The target was a GrpB family protein from an uncultured Campylobacter species. Its site combined a helical face rich in phenylalanine with a neighbouring patch of strands and loops, where nonpolar and charged side chains mixed.

Target sequence: MSNKLLSMSLQELWRLFPIRLVPHDPRWGEYFRQEREILRGLLQDHGEIKIHHIGSTAVRGIWAKPIVDILIECSDIAAAKQRLIEAGYLVMSEKGSRCSLNKGYTEAGFAERVFHVHLRNFGDADEIFFRDFLRANADIAERY

Starting minibinder, 66 residues long: SLRGAQNKGFKVKTDPDTGERYIKALFQTEDGLKVYRLTPSGLTEDFDEEFAEETLENFTPFNSYF

Predicted starting complex, target first:
């Protein structure tokens, strides 16, 4: 991991990694499935886990930032965090028991495949409900 | 109308009278910050300044998933 990225301020990161909305890209589902397999391998010794595709990239028909958000429900967030760090993920934020990490932030900007991984306690997953709501209510999703 | 509005955050809530789950979300609209309840029947504006202040305090572009 580059020391340059670790030393950057939030404003510098915003300039290198601009957030723009783009039309839905069906490759995001494929990117999620491939990363899910990697994550399962990394966390295979961490008891029961559930891995979900969340966020706007998980909903057809809406514009999204091209970042695949993955929510992982797990019993030992601290252990999972450490394992992902060892595998090259960067910690993006921590609040309470929640931890979010990223992959695909490079010194030259976003890689082709960009992931945010959100480590959560079981049941701490409002994002799954919101995803399912939007998938089931296309008229509201269009307003979105 | 939420066309062009940016979601600043949301939470899933339970209506205490009906037991139904709904989404309470904060949006940046052209007319300012608005809180909405999202249900299958549509959107209803909710005047909840505490929710809006808490949600905005925690917002960054990197933690907006929707």

At the start, the binder's strands laid Phe10, Val12, Ile23 and Leu38 across the face formed by target Phe129, Phe130 and Phe133. Its C-terminal loop, carrying Phe62, Tyr65 and Phe66, reached into the neighbouring patch. Each variant was compared with its parent, the best design up to that point. All structures and effects described here came from computation, and none was measured in an experiment.

## Variant 1

V12E/R21L/L38W/L43I greatly reduced predicted binding. These replacements touched all four binder strands. In the parent, Val12 lay against target Asp126 and Phe129, Arg21 against Phe129, Leu38 against Phe130 and Phe133, and Leu43 against Ile140. The variant could not be placed reliably on the target. A glutamate beside Asp126 may have been repelled, but no replacement was tested alone.

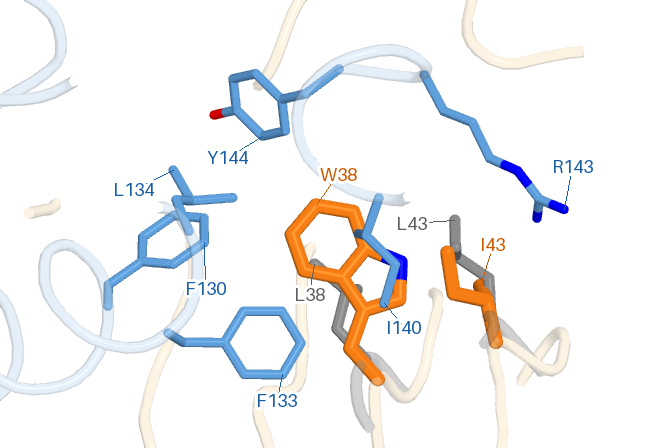
L38W and L43I laid onto the parent's pose, with old side chains gray, new ones orange, and target residues, including Phe130, Phe133 and Ile140, blue. The close-ups each come from a single predicted structure, whose polar contacts are dashed; a bond that most other predictions lack is treated as absent in the text.

## Variant 2

Y65I improved predicted binding and was carried forward. In the C-terminal loop, isoleucine kept the tyrosine's packing against target Ile54, Asp69, His118 and Glu127 and its backbone pairing with Ser56, while giving up the hydrogen bond to His118. Far along the chain, binder Arg3 gained a backbone hydrogen bond with target Arg143. The tyrosine's ring and hydroxyl were apparently dispensable in this setting.

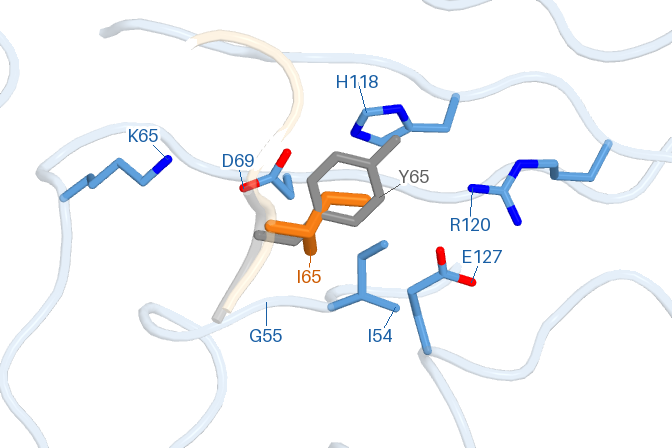
Y65I among target Ile54, Asp69, His118 and Glu127.

## Variant 3

With K11A/I65F, predicted binding was essentially unchanged, and the parent stayed. Binder Lys11, on the first strand, had only grazed target Asp126, and alanine made no lasting contact. Phe65 reproduced the isoleucine's contacts, suggesting that either nonpolar shape could fit. The backbone hydrogen bonds from binder Arg3 and Val12 disappeared without an evident net cost.

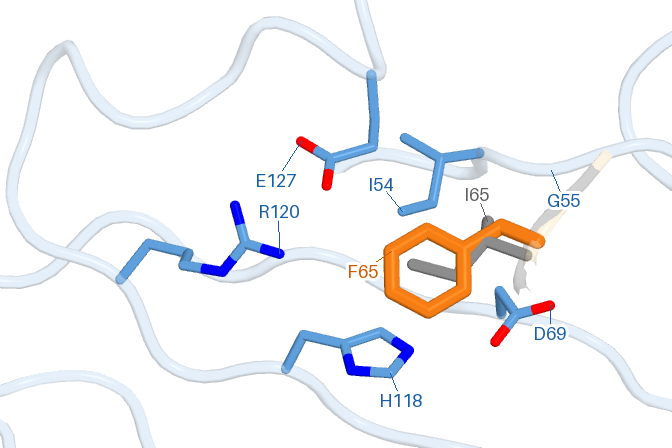
I65F beside target Ile54, Asp69, His118 and Glu127.

## Variant 4

V12I/R21W was predicted to weaken binding sharply. Both original strand residues had rested on target Phe129, and Val12 also held Asp126 through a backbone hydrogen bond. No dependable arrangement emerged for the variant. The added bulk may have crowded this edge of the interface, though either replacement could have been responsible.

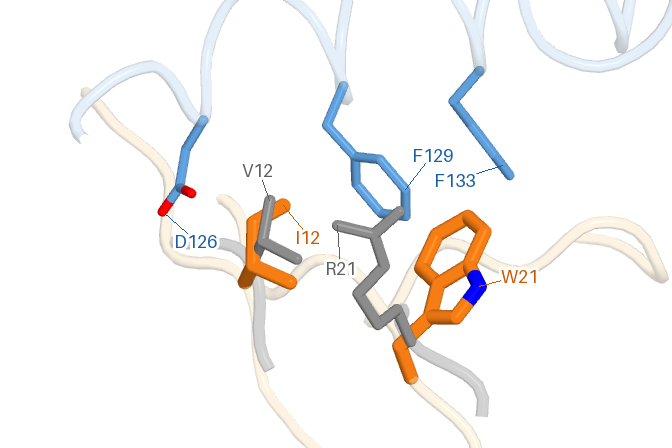
V12I and R21W near target Asp126, Phe129 and Phe133.

## Variant 5

L2V/P61A reduced predicted binding. Near the binder's N-terminus, valine lost the leucine's faint contact with target Arg143 and Tyr144, and neighbouring Arg3 lost its backbone bond. In the C-terminal loop, Ala61 made a backbone hydrogen bond to target Lys65 but lacked the proline's packing against Trp14. That packing, or the stiffness of the proline ring, may have helped seat the loop.

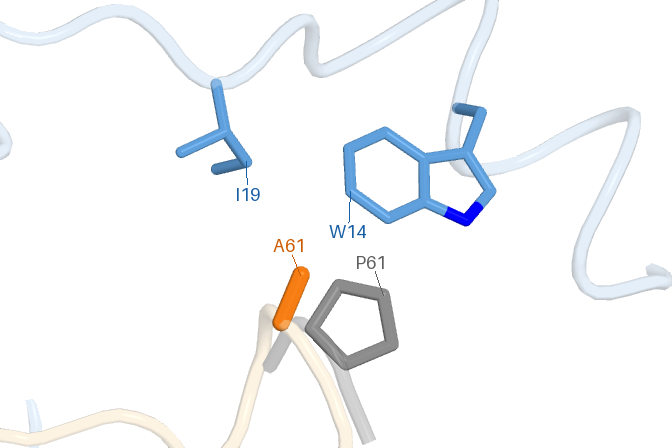
P61A next to target Trp14 and Ile19.

## Variant 6

S1R/T39R was predicted to strengthen binding, and this variant became the parent. Binder position 1 had no persistent contact before or after, and Arg39, on the third strand, brushed target Phe133 and Ile140 just as threonine had. Binder Leu2 gained packing against target Arg143, but the new arginines' own contacts did not explain the improvement.

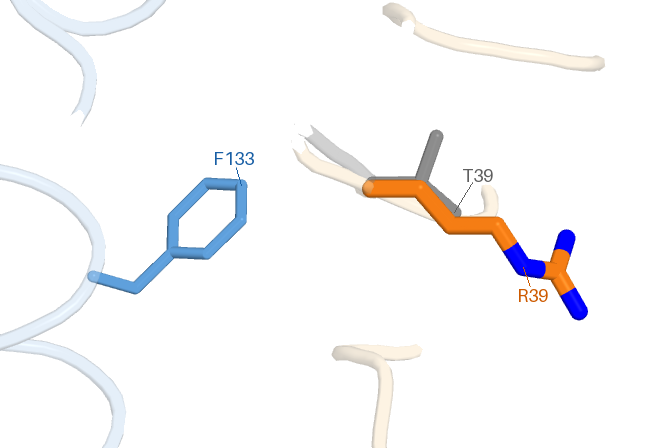
T39R near target Phe133.

## Variant 7

Restoring tyrosine with I65Y greatly reduced predicted binding. The parent's Ile65 had sat against target Ile54, Asp69, His118 and Glu127, whereas the variant had no well-defined position on the target. The direction agreed with variant 2, although the contacts did not account for so large a loss, since tyrosine had fitted the starting design.

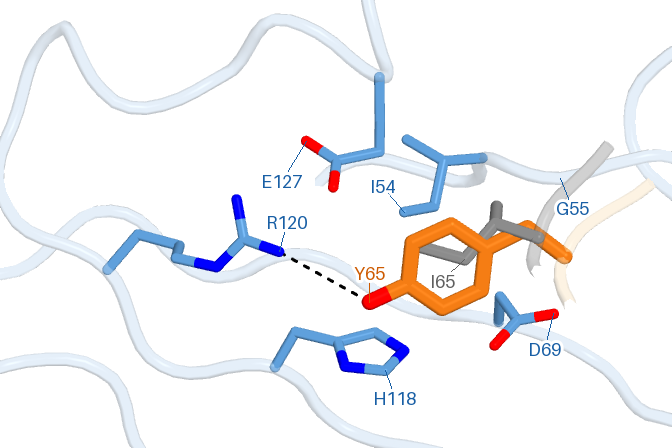
I65Y among target Asp69, His118, Arg120 and Glu127.

## Variant 8

For L38F/L43F/I65M/F66L, predicted binding was much reduced. The binder's strand leucines had covered target Phe130, Phe133, Ile140 and Arg143. At its C-terminus, Ile65 had lain by target His118, and Phe66 had spanned Gly55, Phe130 and Leu134. No trustworthy complex was obtained. Every replacement was still hydrophobic, which suggested that shape mattered as well as greasiness.

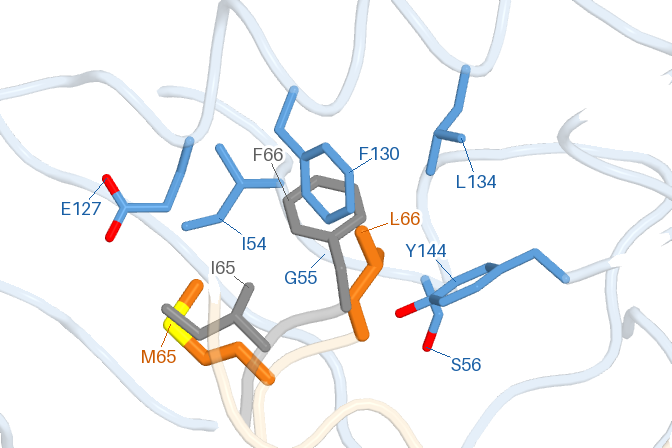
F66L and I65M with target Ile54, Ser56, Phe130 and Leu134.

## Variant 9

F62W alone was predicted to weaken binding severely. In the parent's C-terminal loop, Phe62 had nestled among target Leu13, Met92 and Tyr105. With tryptophan, the binder's placement became uncertain. The larger indole ring may have been hard to accommodate as this parent held the loop.

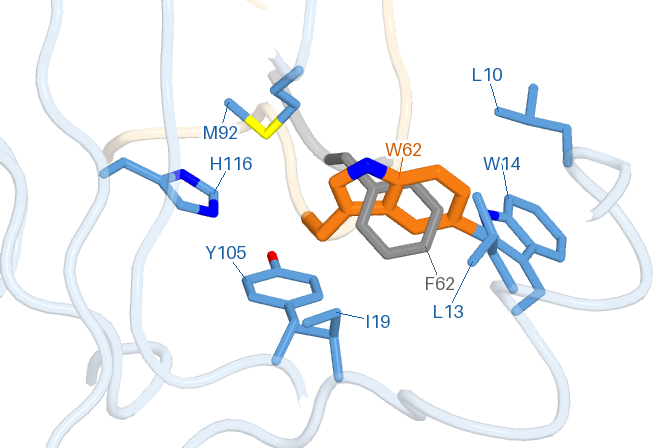
F62W among target Leu13, Trp14, Met92 and Tyr105.

## Variant 10

K11N/R39M/P40V/I65H brought a large reduction in predicted binding. Binder Lys11 and Arg39 had made little or no contact, whereas Pro40 had rested on target Phe133 and Ile65 had met Ile54 and His118. The variant gave no reliable complex to inspect. Losing the proline's turn or putting a polar ring at position 65 could have hurt, but these effects were not separated.

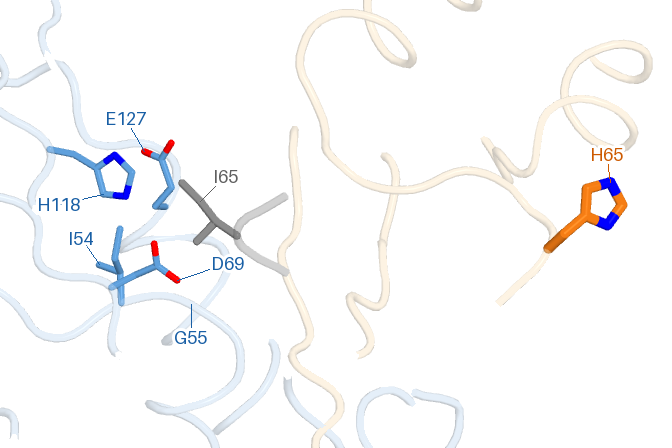
I65H laid onto the parent's pose, near target Ile54, Asp69 and His118.

## Variant 11

Predicted binding was greatly reduced by E50D/I65Y. Glu50, on the binder's helix, had no regular partner on the target, while Ile65 had paired with the backbone of target Ser56. The variant could not be positioned with confidence. Because I65Y alone had done the same to this parent, the shorter acid was not needed to explain the loss.

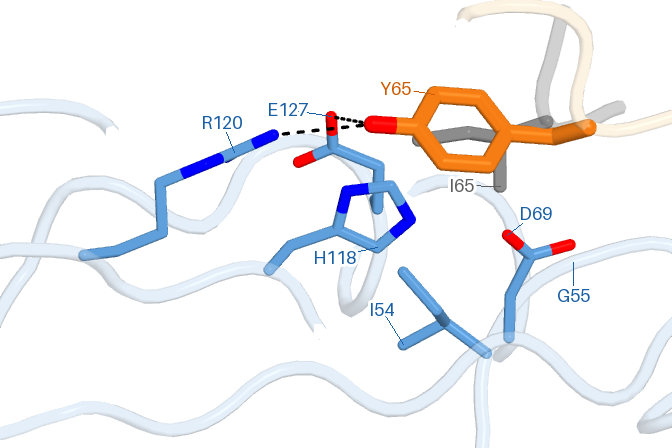
I65Y beside target Ile54, Asp69, His118 and Arg120.

## Variant 12

L43E/F62L was predicted to weaken binding by a wide margin. Binder Leu43, on the fourth strand, had leaned on target Ile140 and Arg143, and Phe62 on Leu13, Met92 and Tyr105. The new contacts could not be established. A charge beside Ile140 and the loss of an aromatic ring at position 62 were both plausible causes.

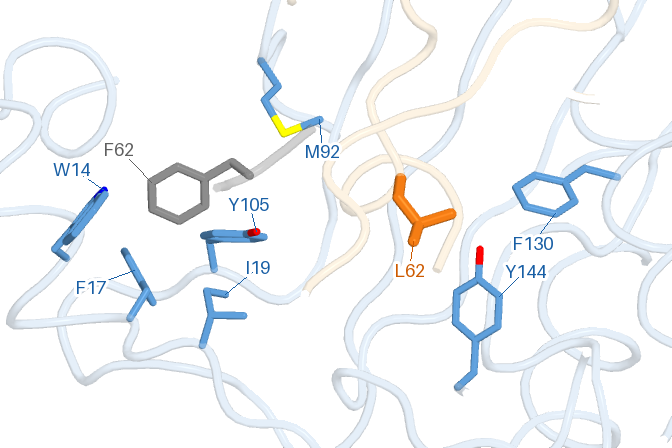
F62L laid onto the parent's pose, with target Trp14, Met92 and Tyr105.

## Variant 13

R1T/F10Y sharply reduced predicted binding. Binder Arg1 had no stable contact, but Phe10, on the first strand, had fitted against target Asp126, Glu127 and Phe130. The variant found no convincing placement. The added hydroxyl may have lacked room or been costly to bury, although a contribution from R1T could not be excluded.

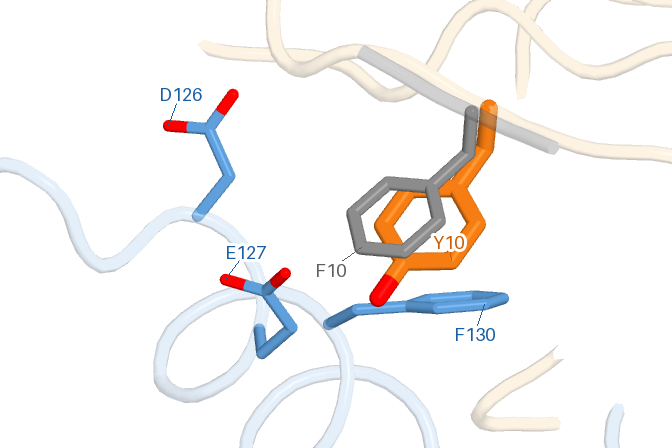
F10Y against target Asp126, Glu127 and Phe130.

## Variant 14

G4L/N7L/F62W/I65Y improved predicted binding, and all four replacements were carried forward. In the binder's N-terminal loop, Gly4 had made no lasting contact and Asn7 had only skimmed target Tyr144. Now Leu4 packed against target Leu134 and Ala141, and Leu7 against Phe130, adding nonpolar cover to a nonpolar surface.

At the other end, Trp62 kept the phenylalanine's partners, reached target Leu10 and made a backbone hydrogen bond to His116. Tyr65 retained the pairing with target Ser56 and added hydrogen bonds to Arg120 and Glu127. Binder Phe66 gained target Ile62, while binder Leu2, Phe27 and Leu38 lost packing against Arg143, Tyr144 and Phe130, respectively.

F62W and I65Y had each been very damaging alone in this same parent. The new leucines may have reseated the binder so that the larger rings fitted, or the rings may have suited each other. Either way, the single replacements were a poor guide to the combination.

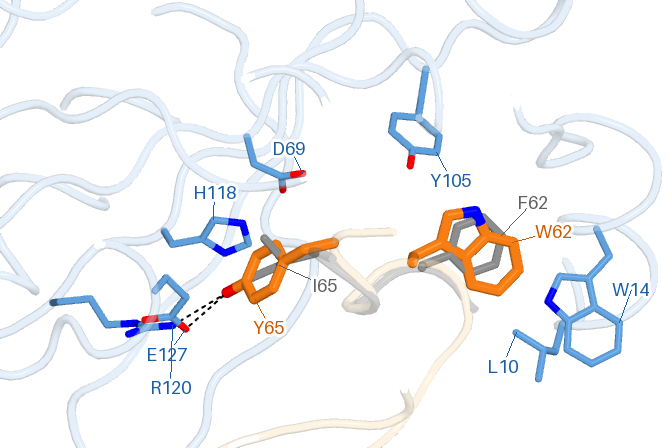
I65Y and F62W with target Leu10, Tyr105, Arg120 and Glu127.

## Variant 15

With L2K/R21L, predicted binding was greatly reduced. Binder Leu2 had no steady partner in the new parent, while Arg21, on the second strand, lay against target Phe129. No reliable complex resulted. Arginine can offer an aromatic ring both a long flank and a positive charge, a combination that leucine may have failed to replace, though the lysine could also have contributed.

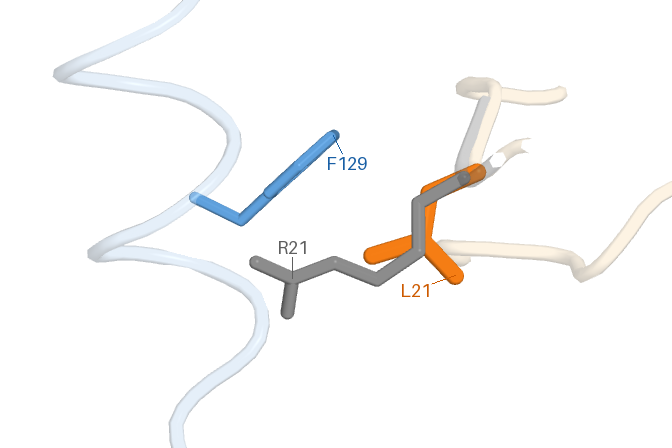
R21L beside target Phe129.

## Variant 16

R1E/V12L/P40A/P61F was predicted to weaken binding substantially. Binder position 1 remained free, Leu12 kept the valine's contacts with target Asp126 and Phe129, and Phe61 met Trp14 as proline had. Ala40, however, only grazed target Phe133 and Asn137, where proline had packed against Phe133. Binder Tyr65 also lost its hold on target Ile54 and Ser56, suggesting that the replacements had disturbed the C-terminal loop.

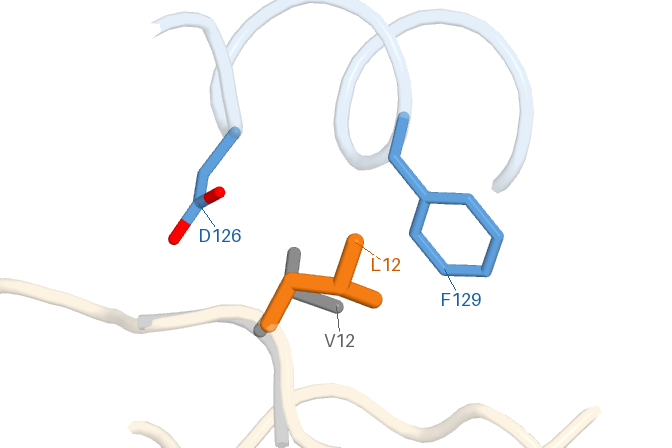
V12L near target Asp126 and Phe129.

## Variant 17

F27L/L43I improved predicted binding, and both replacements were kept. Neither strand position had a persistent target contact in the parent. Leu27 still had none, but Ile43 packed against target Ile140, and binder Leu2 gained a backbone hydrogen bond with that same residue. Isoleucine's different branching may have suited this spot, although its effect was not isolated from that of F27L.

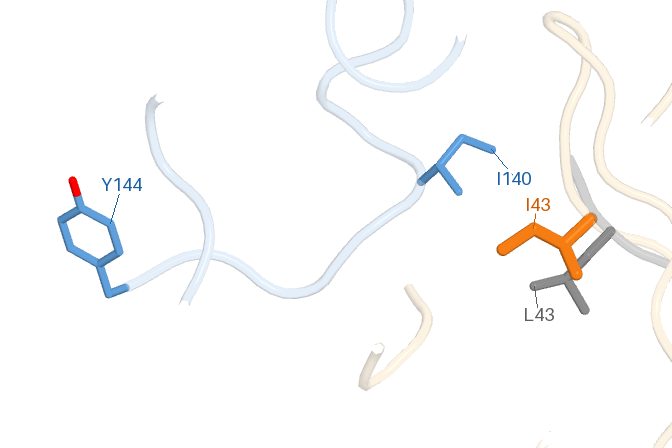
L43I with target Ile140 and Tyr144.

## The design and its lessons

Variant 17 was the best design overall, with predicted binding greatly improved over the start. It carried S1R/G4L/N7L/F27L/T39R/L43I/F62W, position 65 having returned to tyrosine.

Final sequence: RLRLAQLKGFKVKTDPDTGERYIKALLQTEDGLKVYRLRPSGITEDFDEEFAEETLENFTPWNSYF

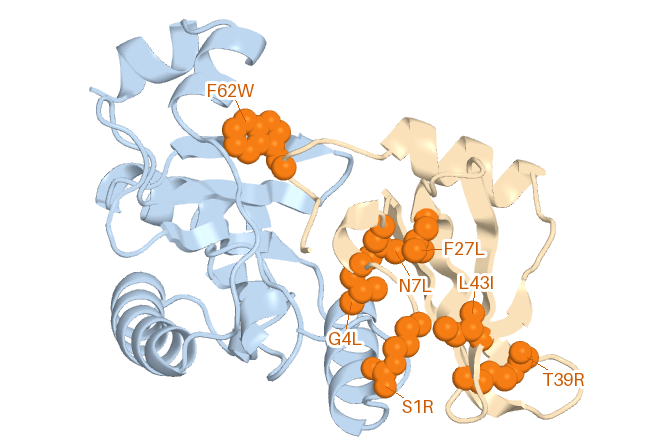
The whole final complex, with the target pale blue, the binder pale orange and side chains that differ from the start as orange spheres.

The predictions favored closely fitted, mostly nonpolar cover for target Phe129, Phe130 and Phe133, supplied by binder Leu7, Phe10, Val12, Arg21, Ile23, Leu38 and Pro40. Aliphatic side chains at positions 4 and 43 extended that cover to target Leu134 and Ile140. At the rim of the final model, binder Arg1 and Arg3 formed salt bridges with target Asp139 and Glu142, although Arg1 also sat near the like charge of Arg143.

In the C-terminal loop, they favored an aromatic residue at position 62 against target Met92 and Tyr105, and Phe66 against Phe130 and Leu134. Position 65 was best served by a sizeable side chain that packed on target Ile54 and His118 while its backbone paired with Ser56. The exact choice depended on context: Phe62 went with isoleucine or phenylalanine at 65, whereas Trp62 and the restored Tyr65 were favored together with Leu4 and Leu7.

The predictions disfavored variants that enlarged Phe10, Val12 or Leu38, replaced Arg21, Pro40 or Pro61, put acids at positions 12 or 43, or traded the rings at 62 or 66 for leucine. Each of those replacements came with others, so they marked changes to approach cautiously, and to judge in the context of the whole binder.